The target was a sulfurtransferase from a Gammaproteobacteria bacterium.

Target sequence: MHTKFGDLDVIEFDDEGFLKVPSQWNVEIATNTAKEKDIELSEAHWTVINAARSFYAKTGISPSMRPLIKIVESEDATIANSITLAQLFTPQVTRRVAQIAGIPKPSDCL

Starting nanobody, numbered sequentially along the chain: QVQLVESGGGLVQAGGSLRLSCAASGSISSFQTAGWYRQAPGKQRELVAAIDFFGDPKYADSVKGRFTISRDNAKNTVYLQMNSLKPGDTAVYYCNLKRPGRDGLYDYWGQGTQVTVSS

In silico complex, binder last:
Amino acid sequence: MHTKFGDLDVIEFDDEGFLKVPSQWNVEIATNTAKEKDIELSEAHWTVINAARSFYAKTGISPSMRPLIKIVESEDATIANSITLAQLFTPQVTRRVAQIAGIPKPSDCL
Amino acid sequence: QVQLVESGGGLVQAGGSLRLSCAASGSISSFQTAGWYRQAPGKQRELVAAIDFFGDPKYADSVKGRFTISRDNAKNTVYLQMNSLKPGDTAVYYCNLKRPGRDGLYDYWGQGTQVTVSS
Repeated sequence: MHTKFGDLDVIEFDDEGFLKVPSQWNVEIATNTAKEKDIELSEAHWTVINAARSFYAKTGISPSMRPLIKIVESEDATIANSITLAQLFTPQVTRRVAQIAGIPKPSDCL
Repeated sequence: QVQLVESGGGLVQAGGSLRLSCAASGSISSFQTAGWYRQAPGKQRELVAAIDFFGDPKYADSVKGRFTISRDNAKNTVYLQMNSLKPGDTAVYYCNLKRPGRDGLYDYWGQGTQVTVSS
């Protein structure tokens, strides 16, 4: 369960669309964030989201495009390229990935 | 797919220690939780310890202060240090990872390792 306040927590995003409290992230939040951006999450999307979260867990920052492609490649080489990632997360791939994955704004994003 | 292999089980006298390891075939950095469960004959599988994405552990009351869960993302391994073992800790111990996906959290389980604590 969690309603917006089923356990009395408020799920808040900043004015640029990034999750304020990363520990509150879950599958429902990711799915709803993606829907607001007209993205229906597939297993390919989840491969990218999990890779981005893995990078964040290891480094403390959100991946830019090159690191993102590299860590996605270790999971599924068939989607680890800029064209496919843009098709999955158009527009602004690294921004959309970070917003949906509940990780901070990437340094290379507008 | 992630495959999990437990090790470190065995026979130990009461009061002794064992360290269980769970080696994953792939990266464990993205999992929401990693944990250890146990199942004694004729009983339901129960949670022993879990560690979340941010490294915060939780323990069953019966093992608090005696068991410590930890993880090493560089080695893709989850550990359970078991101290002050009691005969009641005898069980098959299973490693578990929970990973986000389209249909919610997906569970991945190891095959289990036997821990036997003799009195």

All structures and outcomes here were computed, and none was checked by experiment.

Predicted binding, given F to Y at position 53, P to R at 100 and Y to H at 106, dropped sharply. In the baseline, the binder's F53 lay against target R53 and A57. In CDR3, P100 rested on target W25 and W46, its backbone hydrogen-bonded to N50, while Y106 hydrogen-bonded to target E43. The mutant had no reliable pose, and no single substitution could be blamed.

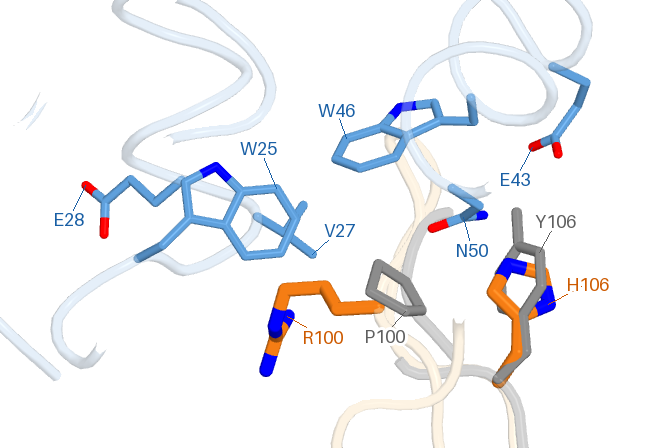
P to R at 100 and Y to H at 106, overlaid on the earlier pose near target W25, E43 and W46, with old side chains gray, new ones orange and target residues blue. Dashes in these pictures mark polar contacts in a single prediction; the text follows the consensus of the predictions, so the two can differ.

With S to A at position 29 and R to Y at 102, the complex was predicted to form far less readily. The binder's S29 had touched target S54 and K58, and R102 had hydrogen-bonded to target E43 through its backbone. Tyrosine keeps that backbone group, so the old contacts did not explain why the mutant could not be placed confidently.

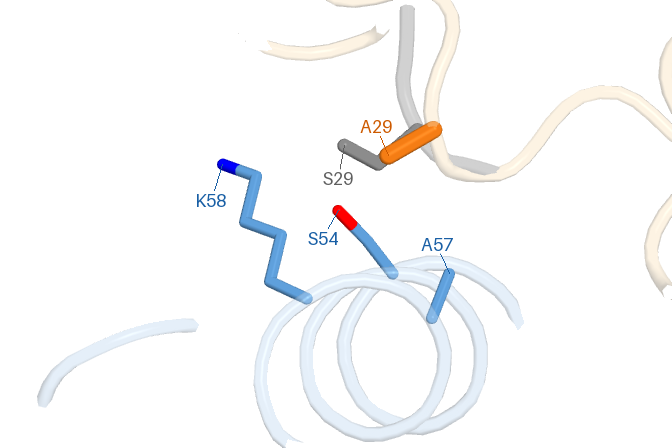
S to A at 29, with target S54, A57 and K58.

Following G to D at position 101 and L to F at 105, modelled binding was much weaker. Both original residues only grazed target V27, with G101 also near E43 and W46. No dependable pose emerged. Glycine permits backbone turns that other residues resist, so the loop may have lost its shape.

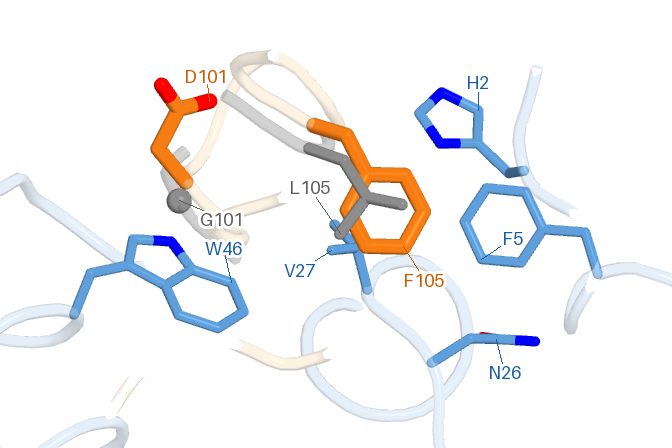
L to F at 105 and G to D at 101, with target F5, V27 and W46.

The mutant with F to H at position 54, R to Y at 99 and Y to H at 106 lost much of its predicted affinity. The binder's F54 had covered target P22 and S23, and R99 had formed a salt bridge with target E75. The pose was uncertain, but tyrosine could not supply that charge, and histidine at 106 may have fallen short of target E43.

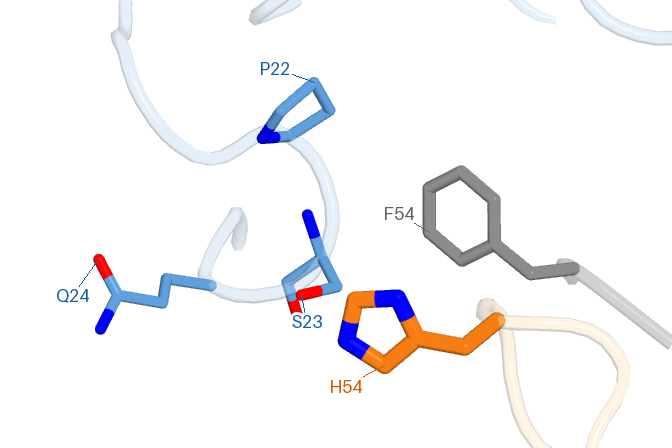
F to H at 54, overlaid on the earlier pose near target P22, S23 and Q24.

For Q to E at position 32, F to K at 53 and R to V at 102, the computed binding outlook was strongly negative. The binder's Q32 had hydrogen-bonded to target R53. Glutamate could suit that arginine, whereas lysine at 53 would bring a like charge beside it. Without a trustworthy pose, repulsion remained a guess.

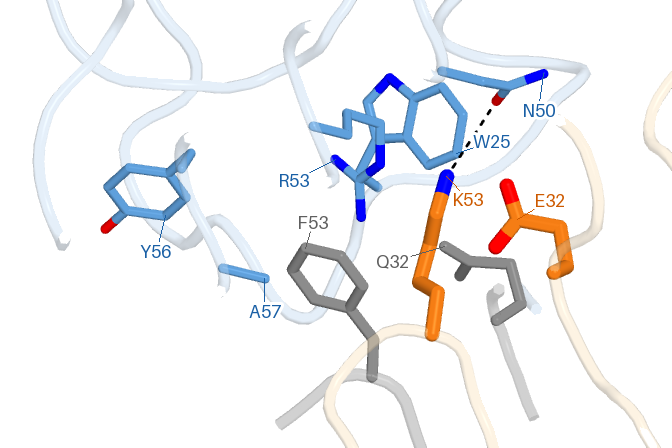
F to K at 53 and Q to E at 32, with target W25, R53 and A57.

The predicted effect of S to V at position 29, G to M at 101 and L to I at 105 was much weaker binding. Valine added bulk where the binder met target S54 and K58, and methionine replaced the flexible CDR3 glycine. The mutant found no convincing placement, leaving the cause open.

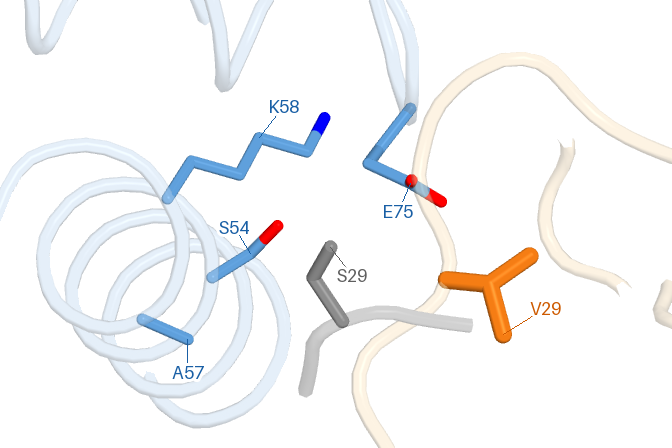
S to V at 29, overlaid on the earlier pose near target S54 and K58.

Predicted binding, given S to N at position 27, S to D at 29 and R to V at 102, stayed about level. The binder's N27 preserved the hydrogen bond to target S54, while D29 added its own and paired with the positive charge of target K58. V102 lost the backbone bond to target E43 but nestled against S42, E43 and W46. Gains and losses may have cancelled, and the baseline was kept.

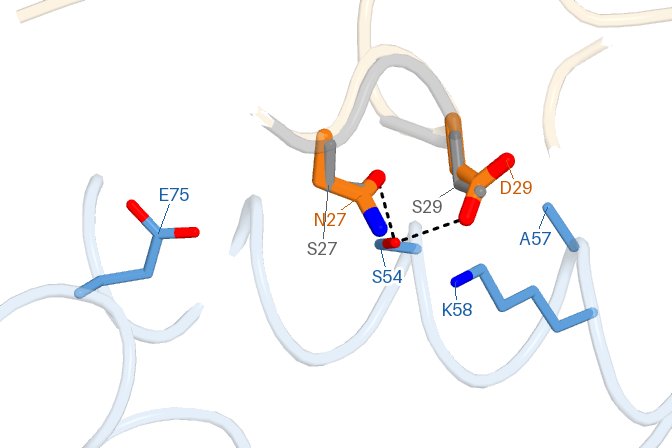
S to D at 29 and S to N at 27, with target S54 and K58.

With F to S at position 54, P to E at 100 and Y to K at 106, the complex was expected to form far less readily. No firm pose was found. Serine removed the ring covering target P22, and glutamate put a charge where proline had met target W25 and W46, plausibly a poor trade against such nonpolar surfaces.

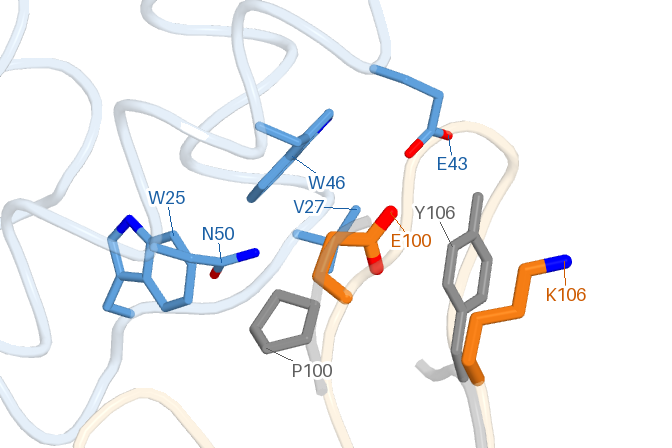
P to E at 100 and Y to K at 106, overlaid on the earlier pose near target W25, E43 and W46.

Following S to A at position 29, F to I at 53 and K to E at 98, modelled binding was much stronger, and this mutant became the baseline. The pose shifted. The binder's A29 hydrogen-bonded to target S54 through its backbone, as S27 and S30 let go of that residue. I53 kept contact with target R53 but left A57, while binder F54 spread onto target Y56 and A57 and P100 reached target V27. Neither lysine nor glutamate at 98 held a lasting contact. The smaller residue at 53 may have let the binder reseat, though no substitution was isolated.

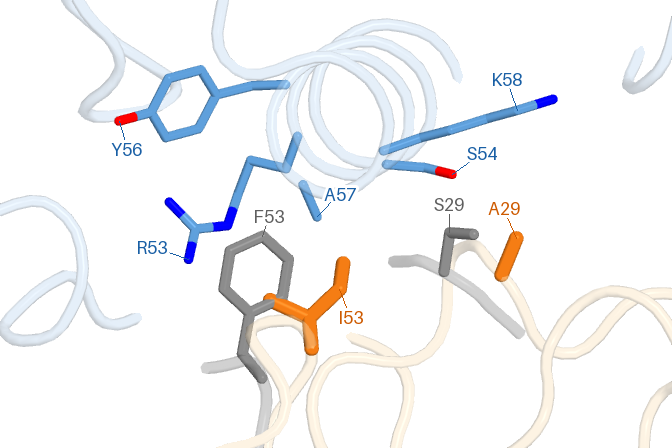
F to I at 53 and S to A at 29, with target R53, S54 and A57.

The mutant with I to L at position 53, P to I at 100 and Y to W at 106 suffered a large loss of predicted affinity. Its pose was unresolved. Isoleucine was nonpolar but lacked the proline ring that had fitted against target W25, V27 and W46, and tryptophan lacked tyrosine's hydroxyl for target E43. Shape may have mattered as much as hydrophobicity.

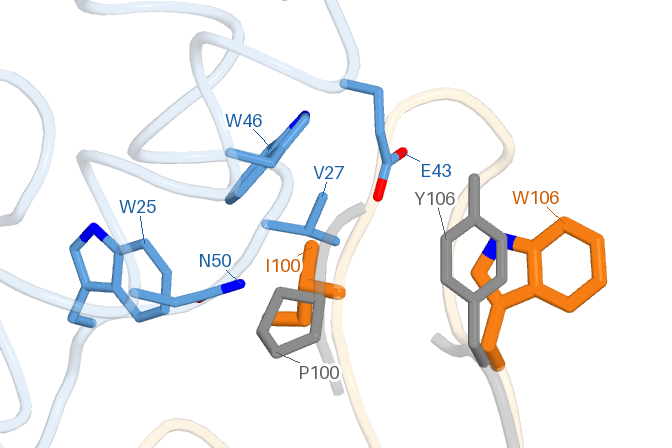
P to I at 100 and Y to W at 106, with target W25, V27, E43 and W46.

For I to N at position 53, F to W at 54 and G to T at 104, the computed outlook was strongly negative. The binder's G104 had only brushed target V27, whereas F54 had spanned target P22, S23, Y56 and A57. Tryptophan may have fitted that patch poorly, but there was no credible pose to check.

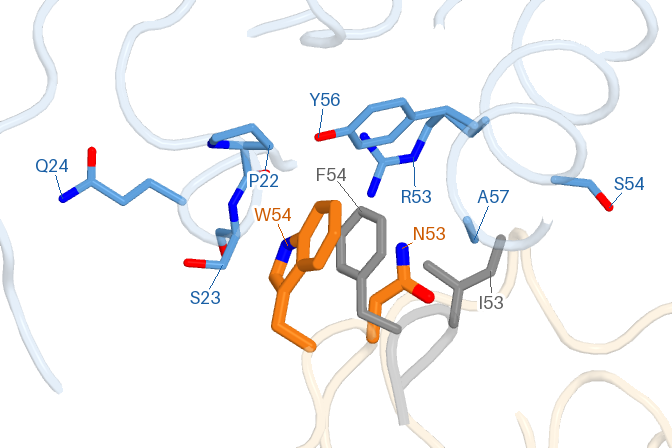
F to W at 54 and I to N at 53, with target P22, S23, R53 and Y56.

The expected effect of I to Q at position 53, P to L at 100 and Y to M at 106 was much weaker binding. Again the binder could not be positioned reliably. Leucine gave up proline's rigidity beside the target tryptophans, and methionine could not replace the hydrogen bond to target E43.

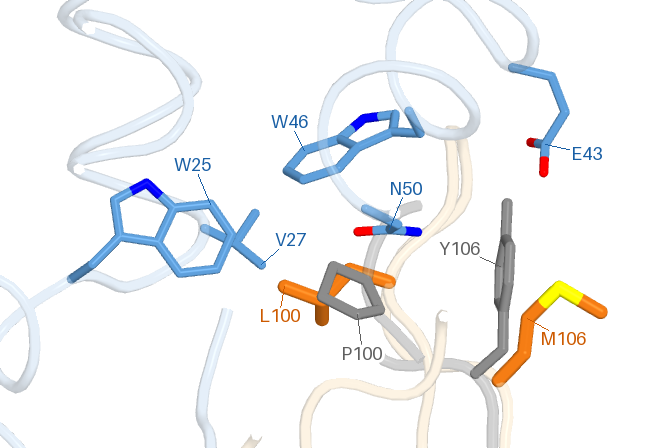
P to L at 100 and Y to M at 106, with target W25, E43 and W46.

Predicted binding, given G to R at position 104 and Y to M at 106, fell steeply. The binder's R104 skimmed target V27 just as glycine had. M106 lost both the hydrogen bond and the packing with target E43, and binder S30 left target N50. This pointed toward the tyrosine, although losing glycine could also have strained the loop.

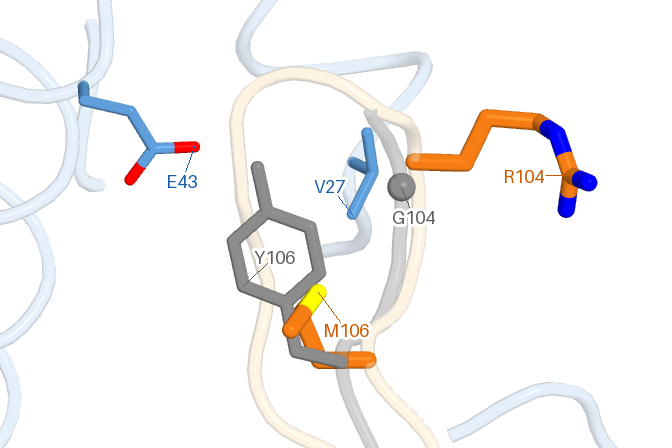
G to R at 104 and Y to M at 106, with target V27 and E43.

With G to L at position 101, R to K at 102 and Y to L at 106, the complex was predicted to form far less readily. The binder's K102 retained the backbone bond to target E43, and L101 made only glancing contact, but L106 disengaged from E43. Binder I53 and L105 also lost their packing. New hydrogen bonds from binder D52 and D56 to target S23 apparently did not compensate.

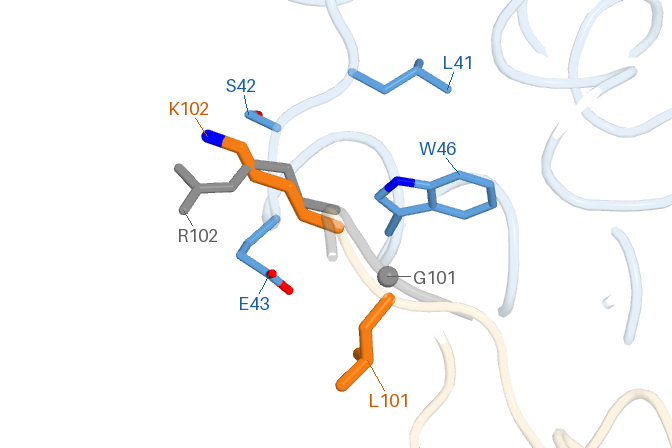
R to K at 102 and G to L at 101, with target S42, E43 and W46.

Following R to G at position 102, D to G at 103 and Y to K at 106, modelled binding was much weaker. Removing the binder's D103 took a like charge away from target E43, but G102 lost its hold on E43, and K106 made no lasting contact despite its opposite charge. A salt bridge appeared between binder K58 and target D7, seemingly too little to offset the loosened CDR3.

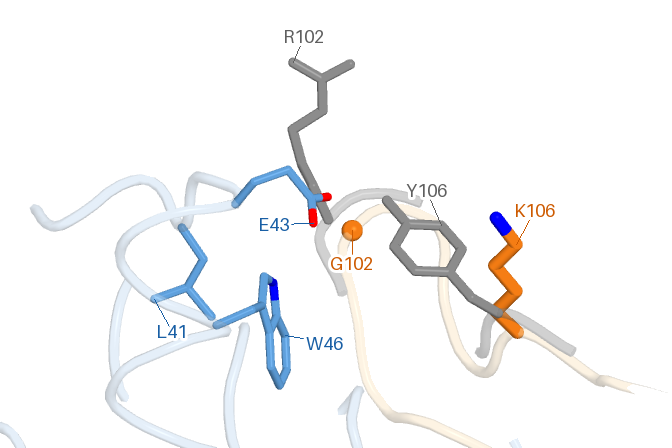
R to G at 102 and Y to K at 106, with target L41, E43 and W46.

The mutant with A to Q at position 29, Q to W at 32 and G to I at 101 lost much of its predicted affinity. The binder's Q32 had lain against target W25 while hydrogen-bonding to R53. All the replacements were bulkier, so crowding was plausible, but the pose was too uncertain to show it.

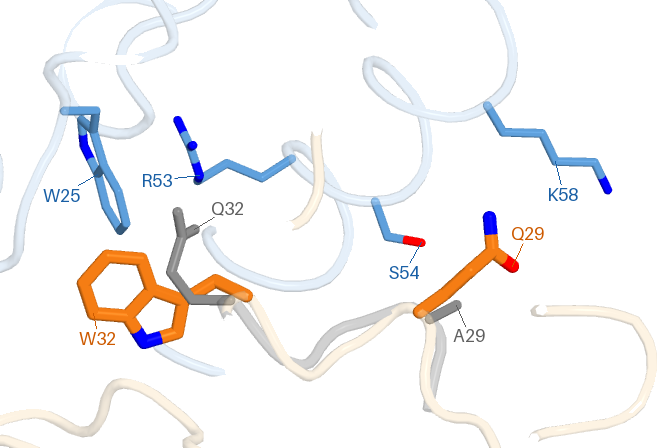
Q to W at 32 and A to Q at 29, overlaid on the earlier pose near target W25, R53 and S54.

For Q to E at position 32 and D to N at 56, the computed outlook was positive, and this mutant became the baseline. The binder's E32 stayed against target W25 and turned the hydrogen bond with R53 into a salt bridge. N56 lightly touched target M1 and S23, where aspartate had held no contact. Binder A29 moved from target S54 to E75, T33 reached target M1, and N96 hydrogen-bonded to target K4, while S30 and I53 left target N50 and R53, respectively. The charge pair was a plausible contributor, although E32 had also appeared in an earlier, much poorer mutant with different companions.

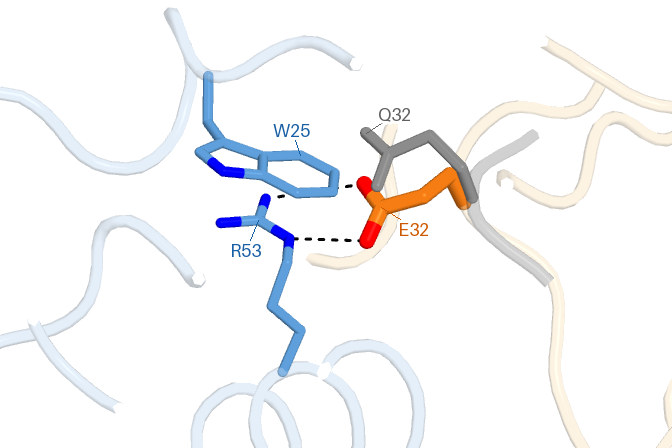
Q to E at 32, with target W25 and R53.

The predicted effect of G to Y at position 35, D to G at 52 and G to Q at 101 was much weaker binding. The binder's Y35 packed against target T3 and K4 and hydrogen-bonded to the K4 backbone, which glycine had only grazed. However, G52 lost target M1, binder T33 lost M1 and K4, and binder A50 slid from K4 to T3. Q101 contributed little contact. The tyrosine may have displaced the target's N-terminus.

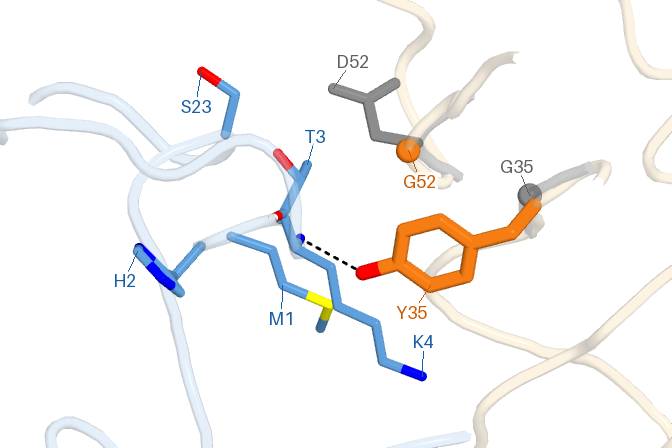
G to Y at 35 and D to G at 52, with target M1, T3 and K4.

The best design carried S to A at position 29, Q to E at 32, F to I at 53, D to N at 56 and K to E at 98. It was predicted to bind far better than the start, with a confidently modelled interface.

Final sequence: QVQLVESGGGLVQAGGSLRLSCAASGSIASFETAGWYRQAPGKQRELVAAIDIFGNPKYADSVKGRFTISRDNAKNTVYLQMNSLKPGDTAVYYCNLERPGRDGLYDYWGQGTQVTVSS

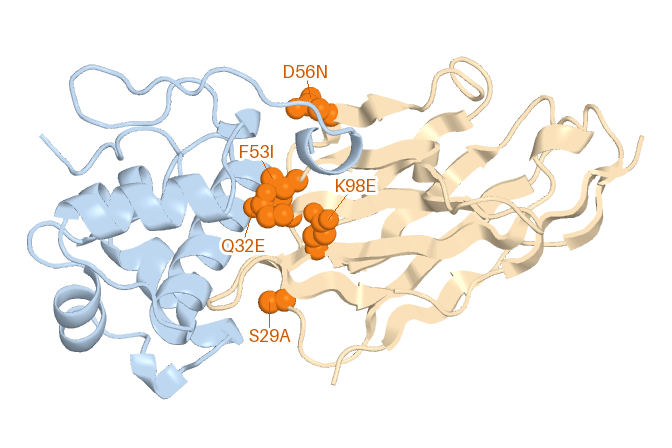
The final complex, with the target pale blue, the binder pale orange and side chains differing from the start as orange spheres.

The predictions favored a binder with complementary charges: E32 for target R53, R99 for target E75, K58 for target D7 and, in the final model, E98 for target K4. Binder Y37 and N96 also hydrogen-bonded to K4, while T33, L47, A50 and D52 lay along the target's N-terminus. Nonpolar contact came from a compact P100 against target W25, V27 and W46, a phenyl ring at 54 across target P22, S23, Y56 and A57, and isoleucine at 53 beside A57. Target E43 was best served by Y106 together with the backbone of R102, though valine at 102 was tolerated in one combination.

The predictions argued against replacing binder F54, P100, G101 or Y106, since every mutant that did so fared far worse, and against swapping a contacting side chain on charge or hydrophobicity alone. Because substitutions always came in groups, these preferences were inferences about combinations, with no position tested by itself.